Q: The target is a DUF3168 domain-containing protein from Corynebacterium: MILSAANEIVTALHEAGIPATIDARNVTAPGCFVTVTDIEAASITWTDFTVQCEVIAVVRDLGGLADLYSLNEIVTDVTAALVQAGIQIDTISTNEQATPPSGGKLPAARFVVSTTVDITQSDSDKEQDNG

The starting antibody Fv, numbered sequentially along each chain, is: VH: QVQLVQSGAEVKKPGASVKVSCKASGYTFTNYYMNWVRQAPRQGLEWMGMIIVLVGYARYAQKFKDRVTMTRDTSTSTVYMELSSLRSEDTAVYYCARMPFKLNDNDNREYWGQGTLVTVSS VL: DIVMTQTPLSLSVTPGQPASISCRSSESFLDSDSNRLIYWYLHKPGQPPQLLIYLLSNRASGVPDRFSGSGSGTDFTLKISRVEAEDVGVYYCMQSLQVPHTFGGGTKVEIK

The two are predicted to dock like this:
């Protein structure tokens, strides 16, 4: 459930040709780190959950105005990929820095995103599909 | 059945533009990305860019970024690739290709258009 | 850009013998999800490219089981257990980890 939400986001980013990982040790520049930050019940039946994730997009340190252009590009690329995948974007913060294992302090953008997970769905529900 | 049908061959002079169309049928057009790949004579395959069809946003290889525009028309299920400021080295067969929307989707098949020869000569 | 370097540039193979094509990336694919973003194509003259292997090791529909893909990190391999006359053409690897997607330079396979 929790890892499937983060993996869904990683898959959406990969399909758009954006490097992404759930393991902070493997973050590249340019690239994204995805983690789960919160889980809340989405219904009073406790069968639907809203999973909140962060997507941390990092870019290379190019200096000055070039960093701004690189951030704008990755923000646009990530936004398009998430929208195509039907993933809700709650906030985008572009005034961030990140320290990947090998890159030092790099310019970054942080997306707070959410998706809904229904824990009652199973493959047996598809058997009622054929009239 | 999925089909990608491209516009016919074109002959252009250097400095002109070309717009190649790719009409899709047999699937939900907005659920998939569309890629453009070319092959010049005696050369390998070269990826040019992709369009994220639902939102109409394109991502290009840096080599082409200043000269290429990829668009779509959802009412006709058609993707377009326009390459401007043509040079002789742009002579190639141009392909559209549908890659799977999700890497683990039930429809993991990839489909290619028949190719469009663009010849750039004086 | 990720550069994909293929070796050999050409193969001349006796029918029924195995063939192996190597593809090396300029950047390491660091986790199991990223390693899967490798594809293999066969391009025959007069036809569009044909997908052979998707997501590192999965055969595309209709592709014989004599084709297999494997690899990790920077090193990826396509193997043909028994080359047949219909396998003639130019083989390409491709990465889809990042834009631009990039193909290897190609390996021409022909029959001795």
């Amino acid at each position: 459930m929790i890892l499937s939400a983060a993996n869904e986001i990683v898959t959406a980013l990969h399909e758009a040709g954006i490097p992404a990982t759930i393991d902070a040790r493997n973050v590249t520049a340019p690239g994204c780190f995805v983690t789960v930050t919160d889980i809340e019940a989405a219904s009073i039946t406790w069968t639907d959950f809203t999973v909140q994730c962060e997507v941390i997009a990092v870019v290379r340190d190019l200096g000055g105005l070039a960093d701004l252009y690189s951030l704008n590009e990755i923000v646009t690329d990530v936004t398009a990929a998430l929208v195509q995948a039907g993933i809700q974007i709650d906030t985008i913060s572009t005034n961030e820095q990140a320290t990947p294992p090998s890159g030092g302090k790099l310019p970054a953008a942080r997306f707070v995103v959410s998706t809904t997970v229904d824990i009652t769905q199973s493959d047996s529900d598809k058997e009622q599909d054929n009239g | 059945q999925v089909q990608l049908v491209q516009s016919g061959a074109e002959v252009k002079k250097p400095g002109a533009s070309v717009k190649v169309s790719c009409k899709a049928s047999g699937y939900t057009f907005t659920n998939y990305y569309m890629n453009w790949v070319r092959q010049a004579p005696r050369q390998g395959l070269e990826w040019m860019g992709m369009i994220i069809v639902l939102v109409g946003y394109a991502r290009y290889a840096q080599k082409f970024k200043d000269r290429v525009t990829m668009t779509r028309d959802t009412s006709t299920s058609t993707v377009y690739m326009e390459l401007s400021s043509l040079r002789s080295e742009d002579t190639a067969v141009y392909y559209c290709a549908r890659m799977p929307f999700k890497l683990n989707d039930n429809d993991n098949r990839e489909y290619w258009g028949q190719g469009t020869l663009v010849t750039v000569s004086s | 850009d990720i550069v994909m370097t293929q070796t050999p540039l050409s193969l001349s193979v006796t029918p029924g013998q195995p063939a192996s094509i190597s593809c090396r990336s300029s950047e390491s694919f660091l986790d199991s999800d990223s390693n899967r973003l490798i594809y293999w194509y066969l391009h025959k003259p007069g036809q569009p490219p044909q997908l052979l292997i998707y997501l590192l090791s999965n055969r595309a529909s209709g592709v014989p089981d004599r084709f297999s893909g494997s690899g990790s990190g920077t090193d990826f391999t396509l193997k043909i257990s028994r080359v047949e006359a219909e396998d003639v053409g130019v083989y390409y690897c491709m990465q889809s980890l990042q834009v631009p997607h990039t193909f290897g330079g190609g390996t021409k396979v022909e029959i001795k």

A: All structures and binding outcomes here are computed predictions, not experimental measurements.

Q: The first variant has leucine in place of VH Met50, which rests against the target's Ala16. Is binding enhanced?

A: No, predicted binding is greatly diminished, and the antibody has no reliable placement on the target. Leucine is also hydrophobic, so its branched shape may be the difficulty.

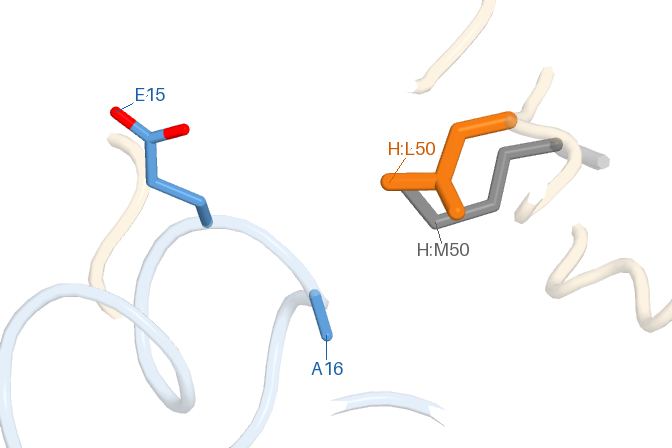
Leucine in place of VH Met50 near target Glu15 and Ala16, with the old side chain gray, the new one orange and target residues blue. Each close-up shows one of several predicted models, with close polar atoms joined by dashes; the text counts only contacts that most of the models share.

Q: Would valine in place of that same methionine strengthen the grip?

A: No, the modelled grip is much weaker, again without a dependable pose. Both branched replacements fare poorly, suggesting that reaching Ala16 takes methionine's slender, flexible chain.

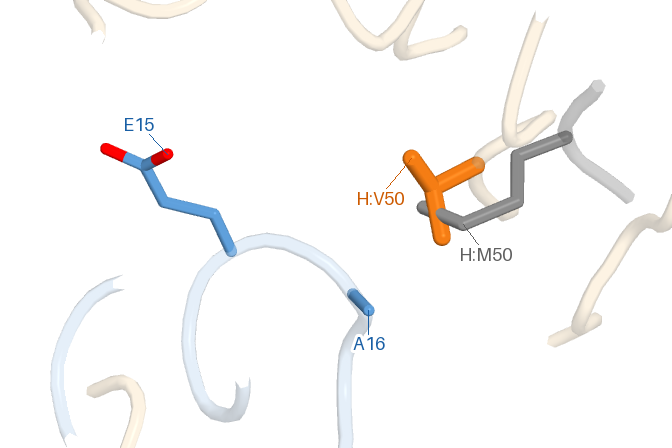
Valine in place of VH Met50, near target Glu15 and Ala16.

Q: Tell me what leucine in place of VH Tyr57, together with asparagine in place of VH Phe101, does to affinity.

A: Tyr57 lies against target Thr76 and Ala80 and hydrogen-bonds to Asp77, while Phe101 only grazes target Glu15. The pair sharply lowers predicted affinity and leaves the pose uncertain. Leucine cannot supply tyrosine's hydrogen bond, but either replacement could be responsible.

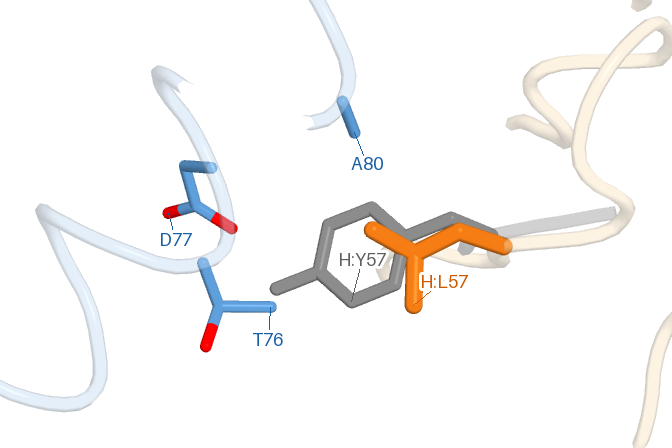
Leucine in place of VH Tyr57, near target Thr76, Asp77 and Ala80.

Q: VL Leu37 touches target His14. I'm worried that valine in its place might wreck binding. Should I be?

A: Yes, binding is predicted to worsen severely, and no convincing complex emerges. Valine is one carbon shorter and may not reach the histidine.

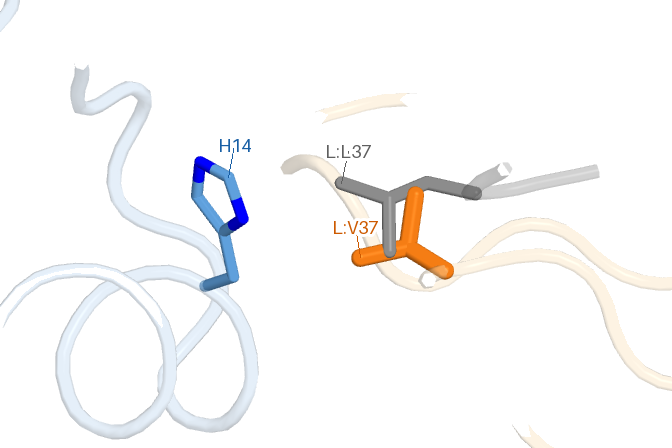
Valine in place of VL Leu37, near target His14.

Q: Is binding enhanced by tyrosine in place of VH Val53, which just brushes target Gln84?

A: No, it is greatly diminished in the prediction. With no trustworthy pose and so little contact to lose, the contacts do not explain why.

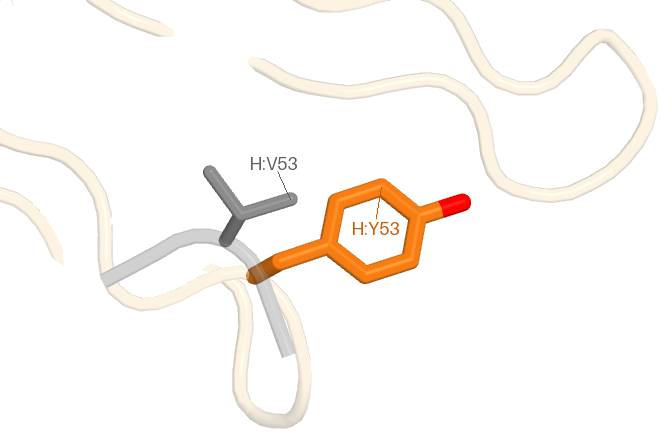
Tyrosine in place of VH Val53, with no target residue close enough to show.

Q: VH Leu54 leans on target Gln84 and hydrogen-bonds to it through its own backbone. Would serine in its place strengthen the grip?

A: No, the predicted grip weakens, and the pose is unresolved. Serine could in principle keep the backbone bond, so the loss of leucine's packing is the likelier cause.

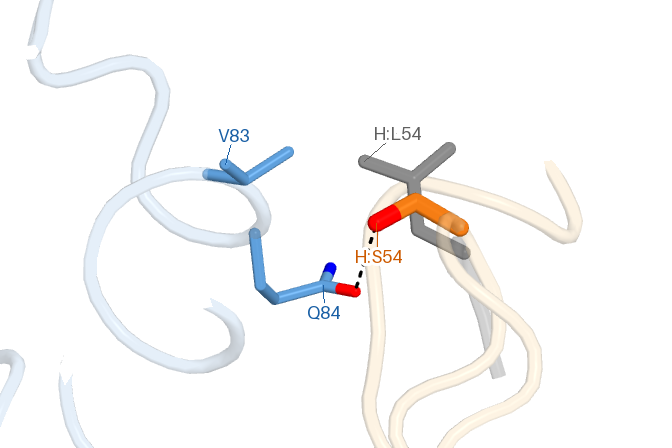
Serine in place of VH Leu54, near target Val83 and Gln84.

Q: Tell me how affinity responds to lysine in place of VH Leu54 plus arginine in place of VH Phe101, the residues beside target Gln84 and Glu15 respectively.

A: Predicted affinity rises substantially, and this variant succeeds the starting antibody as the working design. Lys54 keeps the packing and backbone bond, and adds a hydrogen bond to Gln84's backbone. Arg101 forms a salt bridge with Glu15, whose negative charge phenylalanine cannot complement. Both gains plausibly help, though their shares cannot be separated.

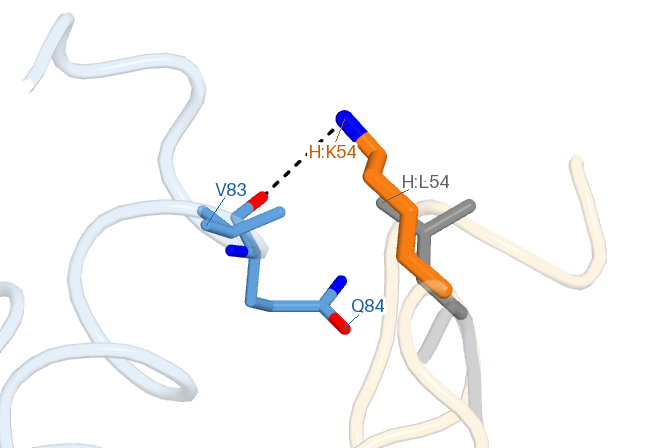
Lysine in place of VH Leu54, near target Val83 and Gln84.

Q: Should I worry about valine in place of VH Asn31 combined with tyrosine in place of VL Val99?

A: Asn31 scarcely meets target Gln84, whereas Val99 shares a backbone-to-backbone hydrogen bond with target Gly17. And yes, binding is expected to be far worse, with no well-defined pose. A bulky ring might force those backbones apart, although the VH replacement may also contribute.

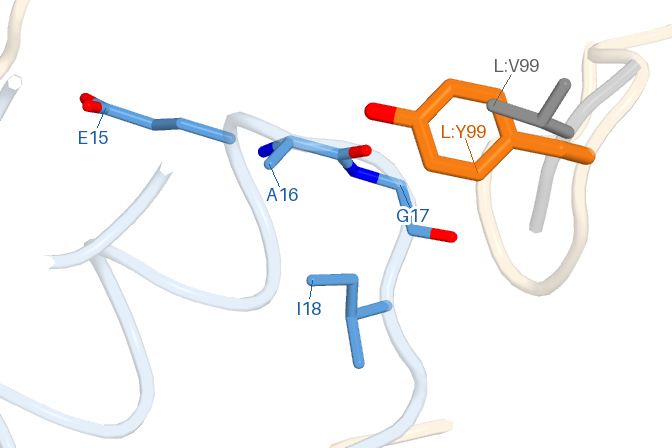
Tyrosine in place of VL Val99, overlaid on the working design's pose near target Glu15, Ala16, Gly17 and Ile18.

Q: Is binding enhanced by tryptophan in place of VH Lys54, which both presses against target Gln84 and hydrogen-bonds to it?

A: No, computed binding is much diminished, and the antibody cannot be placed with confidence. Considering serine too, this position seems to suit a fairly long aliphatic chain better than a tiny side chain or a broad ring.

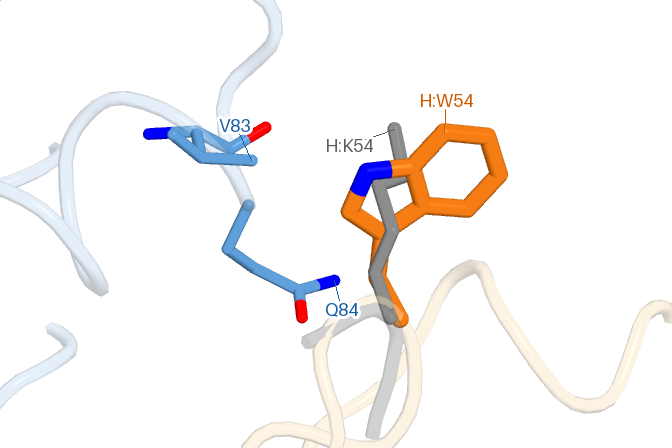
Tryptophan in place of VH Lys54, overlaid on the working design's pose near target Val83 and Gln84.

Q: VH Lys102 hydrogen-bonds through its backbone to target Glu15. Would leucine in its place strengthen the grip?

A: Yes, it strengthens predicted binding and joins the working design. Leu102 retains the backbone bond and also nestles against target His14 and Glu15. With VH Arg101 already pairing with the glutamate, nonpolar packing may be worth more here than another positive charge.

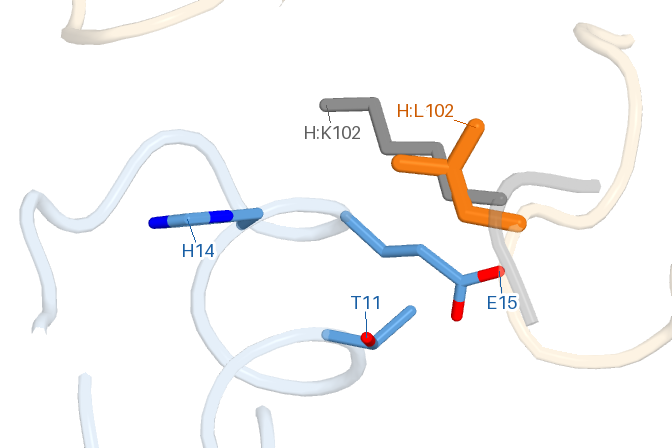
Leucine in place of VH Lys102, near target Thr11, His14 and Glu15.

Q: VL His101 makes only glancing contact with target Gly17. Tell me what valine in its place does to affinity.

A: It lowers modelled affinity steeply and yields no reliable pose. The histidine might support the surrounding loops, but its target contact alone does not account for the drop.

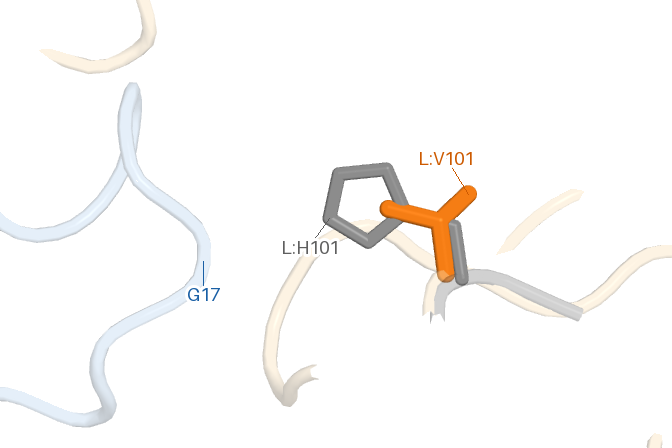
Valine in place of VL His101, overlaid on the working design's pose near target Gly17.

Q: I'm worried that lysine in place of VH Arg59 might spoil binding. Should I be?

A: Arg59 hydrogen-bonds to the backbone of target Ala16 and Gly17, and lies against Asp77 in a salt bridge. Yes, binding is predicted to worsen. Lysine keeps the Asp77 contacts and gains a salt bridge to target Glu73, but the backbone bonds disappear, and VH Lys65 loses its own bridge to Glu73. Charge alone apparently cannot stand in for arginine's forked, hydrogen-bonding tip.

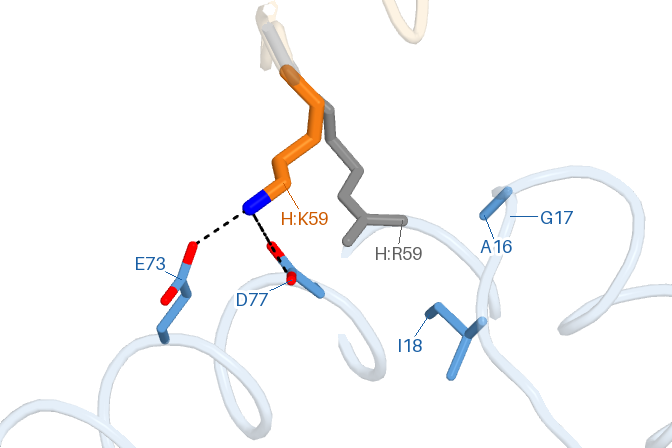
Lysine in place of VH Arg59, near target Ala16, Gly17, Ile18, Glu73 and Asp77.

Q: Is binding enhanced by histidine in place of that same arginine?

A: No, predicted binding falls far below the working design's, and the pose is uncertain. Histidine is shorter and mostly uncharged, so it probably cannot link Asp77 to the target backbone as arginine does.

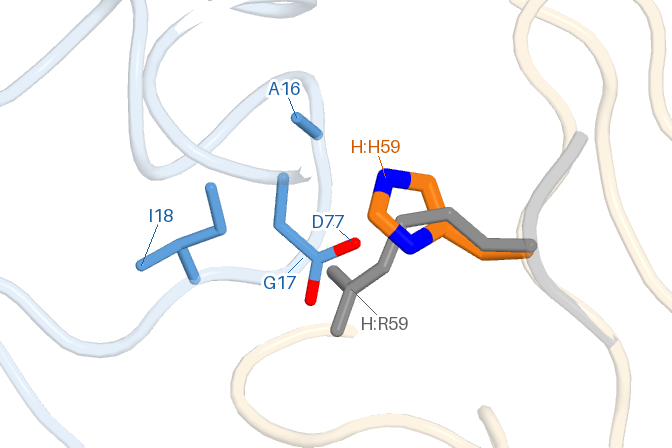
Histidine in place of VH Arg59, overlaid on the working design's pose near target Ala16, Gly17, Ile18 and Asp77.

Q: VH Ile52 sits against Ala80 and Gln84 on a target helix. Would alanine in its place strengthen the grip?

A: Yes, the modelled grip strengthens, and the replacement is kept. Ala52 touches only Gln84. Nearby VH Val55 gives up Ala80 but gains packing and a backbone hydrogen bond with Gln84. At target Glu15, VH Arg101 adds packing while VH Leu103 loses its backbone bond. The smaller side chain may let CDR-H2 settle more closely around Gln84.

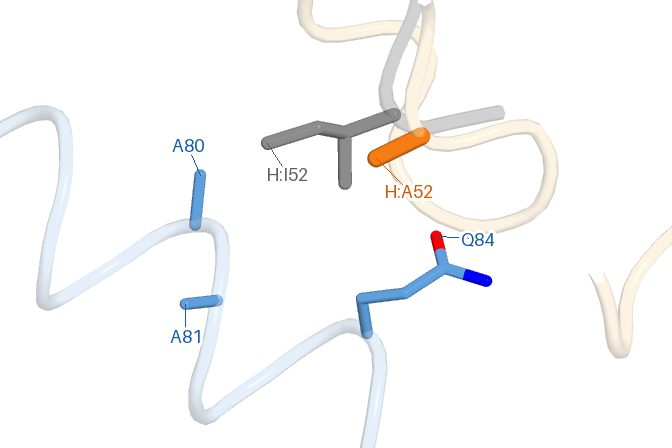
Alanine in place of VH Ile52, near target Ala80, Ala81 and Gln84.

Q: Which design ranks best overall?

A: The one with alanine in place of Ile52, lysine in place of Leu54, arginine in place of Phe101 and leucine in place of Lys102, all in VH. Its predicted binding is far better than the starting antibody's, and its interface is confidently modelled.

Its sequence is: VH: QVQLVQSGAEVKKPGASVKVSCKASGYTFTNYYMNWVRQAPRQGLEWMGMIAVKVGYARYAQKFKDRVTMTRDTSTSTVYMELSSLRSEDTAVYYCARMPRLLNDNDNREYWGQGTLVTVSS VL: DIVMTQTPLSLSVTPGQPASISCRSSESFLDSDSNRLIYWYLHKPGQPPQLLIYLLSNRASGVPDRFSGSGSGTDFTLKISRVEAEDVGVYYCMQSLQVPHTFGGGTKVEIK

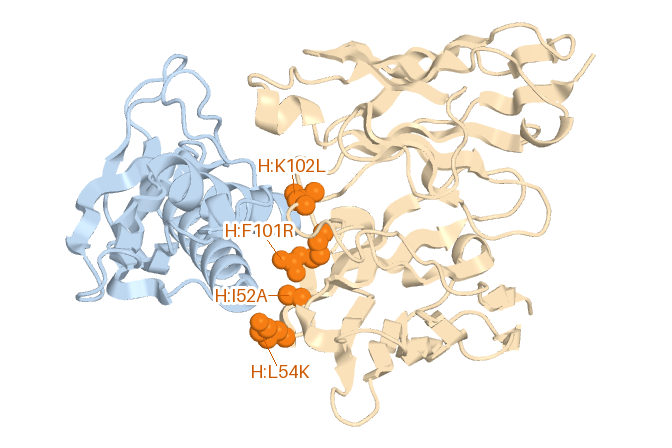
The whole final complex, with the target pale blue, the binder pale orange and side chains that differ from the start as orange spheres.

Q: What does this target want from a binder?

A: Around target Gln84, the predictions favor backbone hydrogen bonds from VH Thr30, Val53, Lys54 and Val55, with a small side chain at VH position 52. Around target His14 and Glu15, they favor nonpolar packing from VH Leu102 and VL Leu37. Long, positively charged side chains at VH positions 54 and 101 are favored as a pair, one reaching Gln84's backbone and the other Glu15's charge.

They also favor keeping VH Met50 against target Ala16, and VH Arg59 spanning from target Asp77 to the backbone of Ala16 and Gly17. VH Tyr57 at Asp77 and VL Val99 at Gly17 look worth retaining, though that evidence comes from paired replacements.

The predictions discourage branched residues at VH position 50, serine or tryptophan at 54, lysine or histidine at 59, and a shorter side chain at VL position 37. They also argue for caution at VH Val53 and VL His101, where faint contact with the target does not mean a residue is free to change.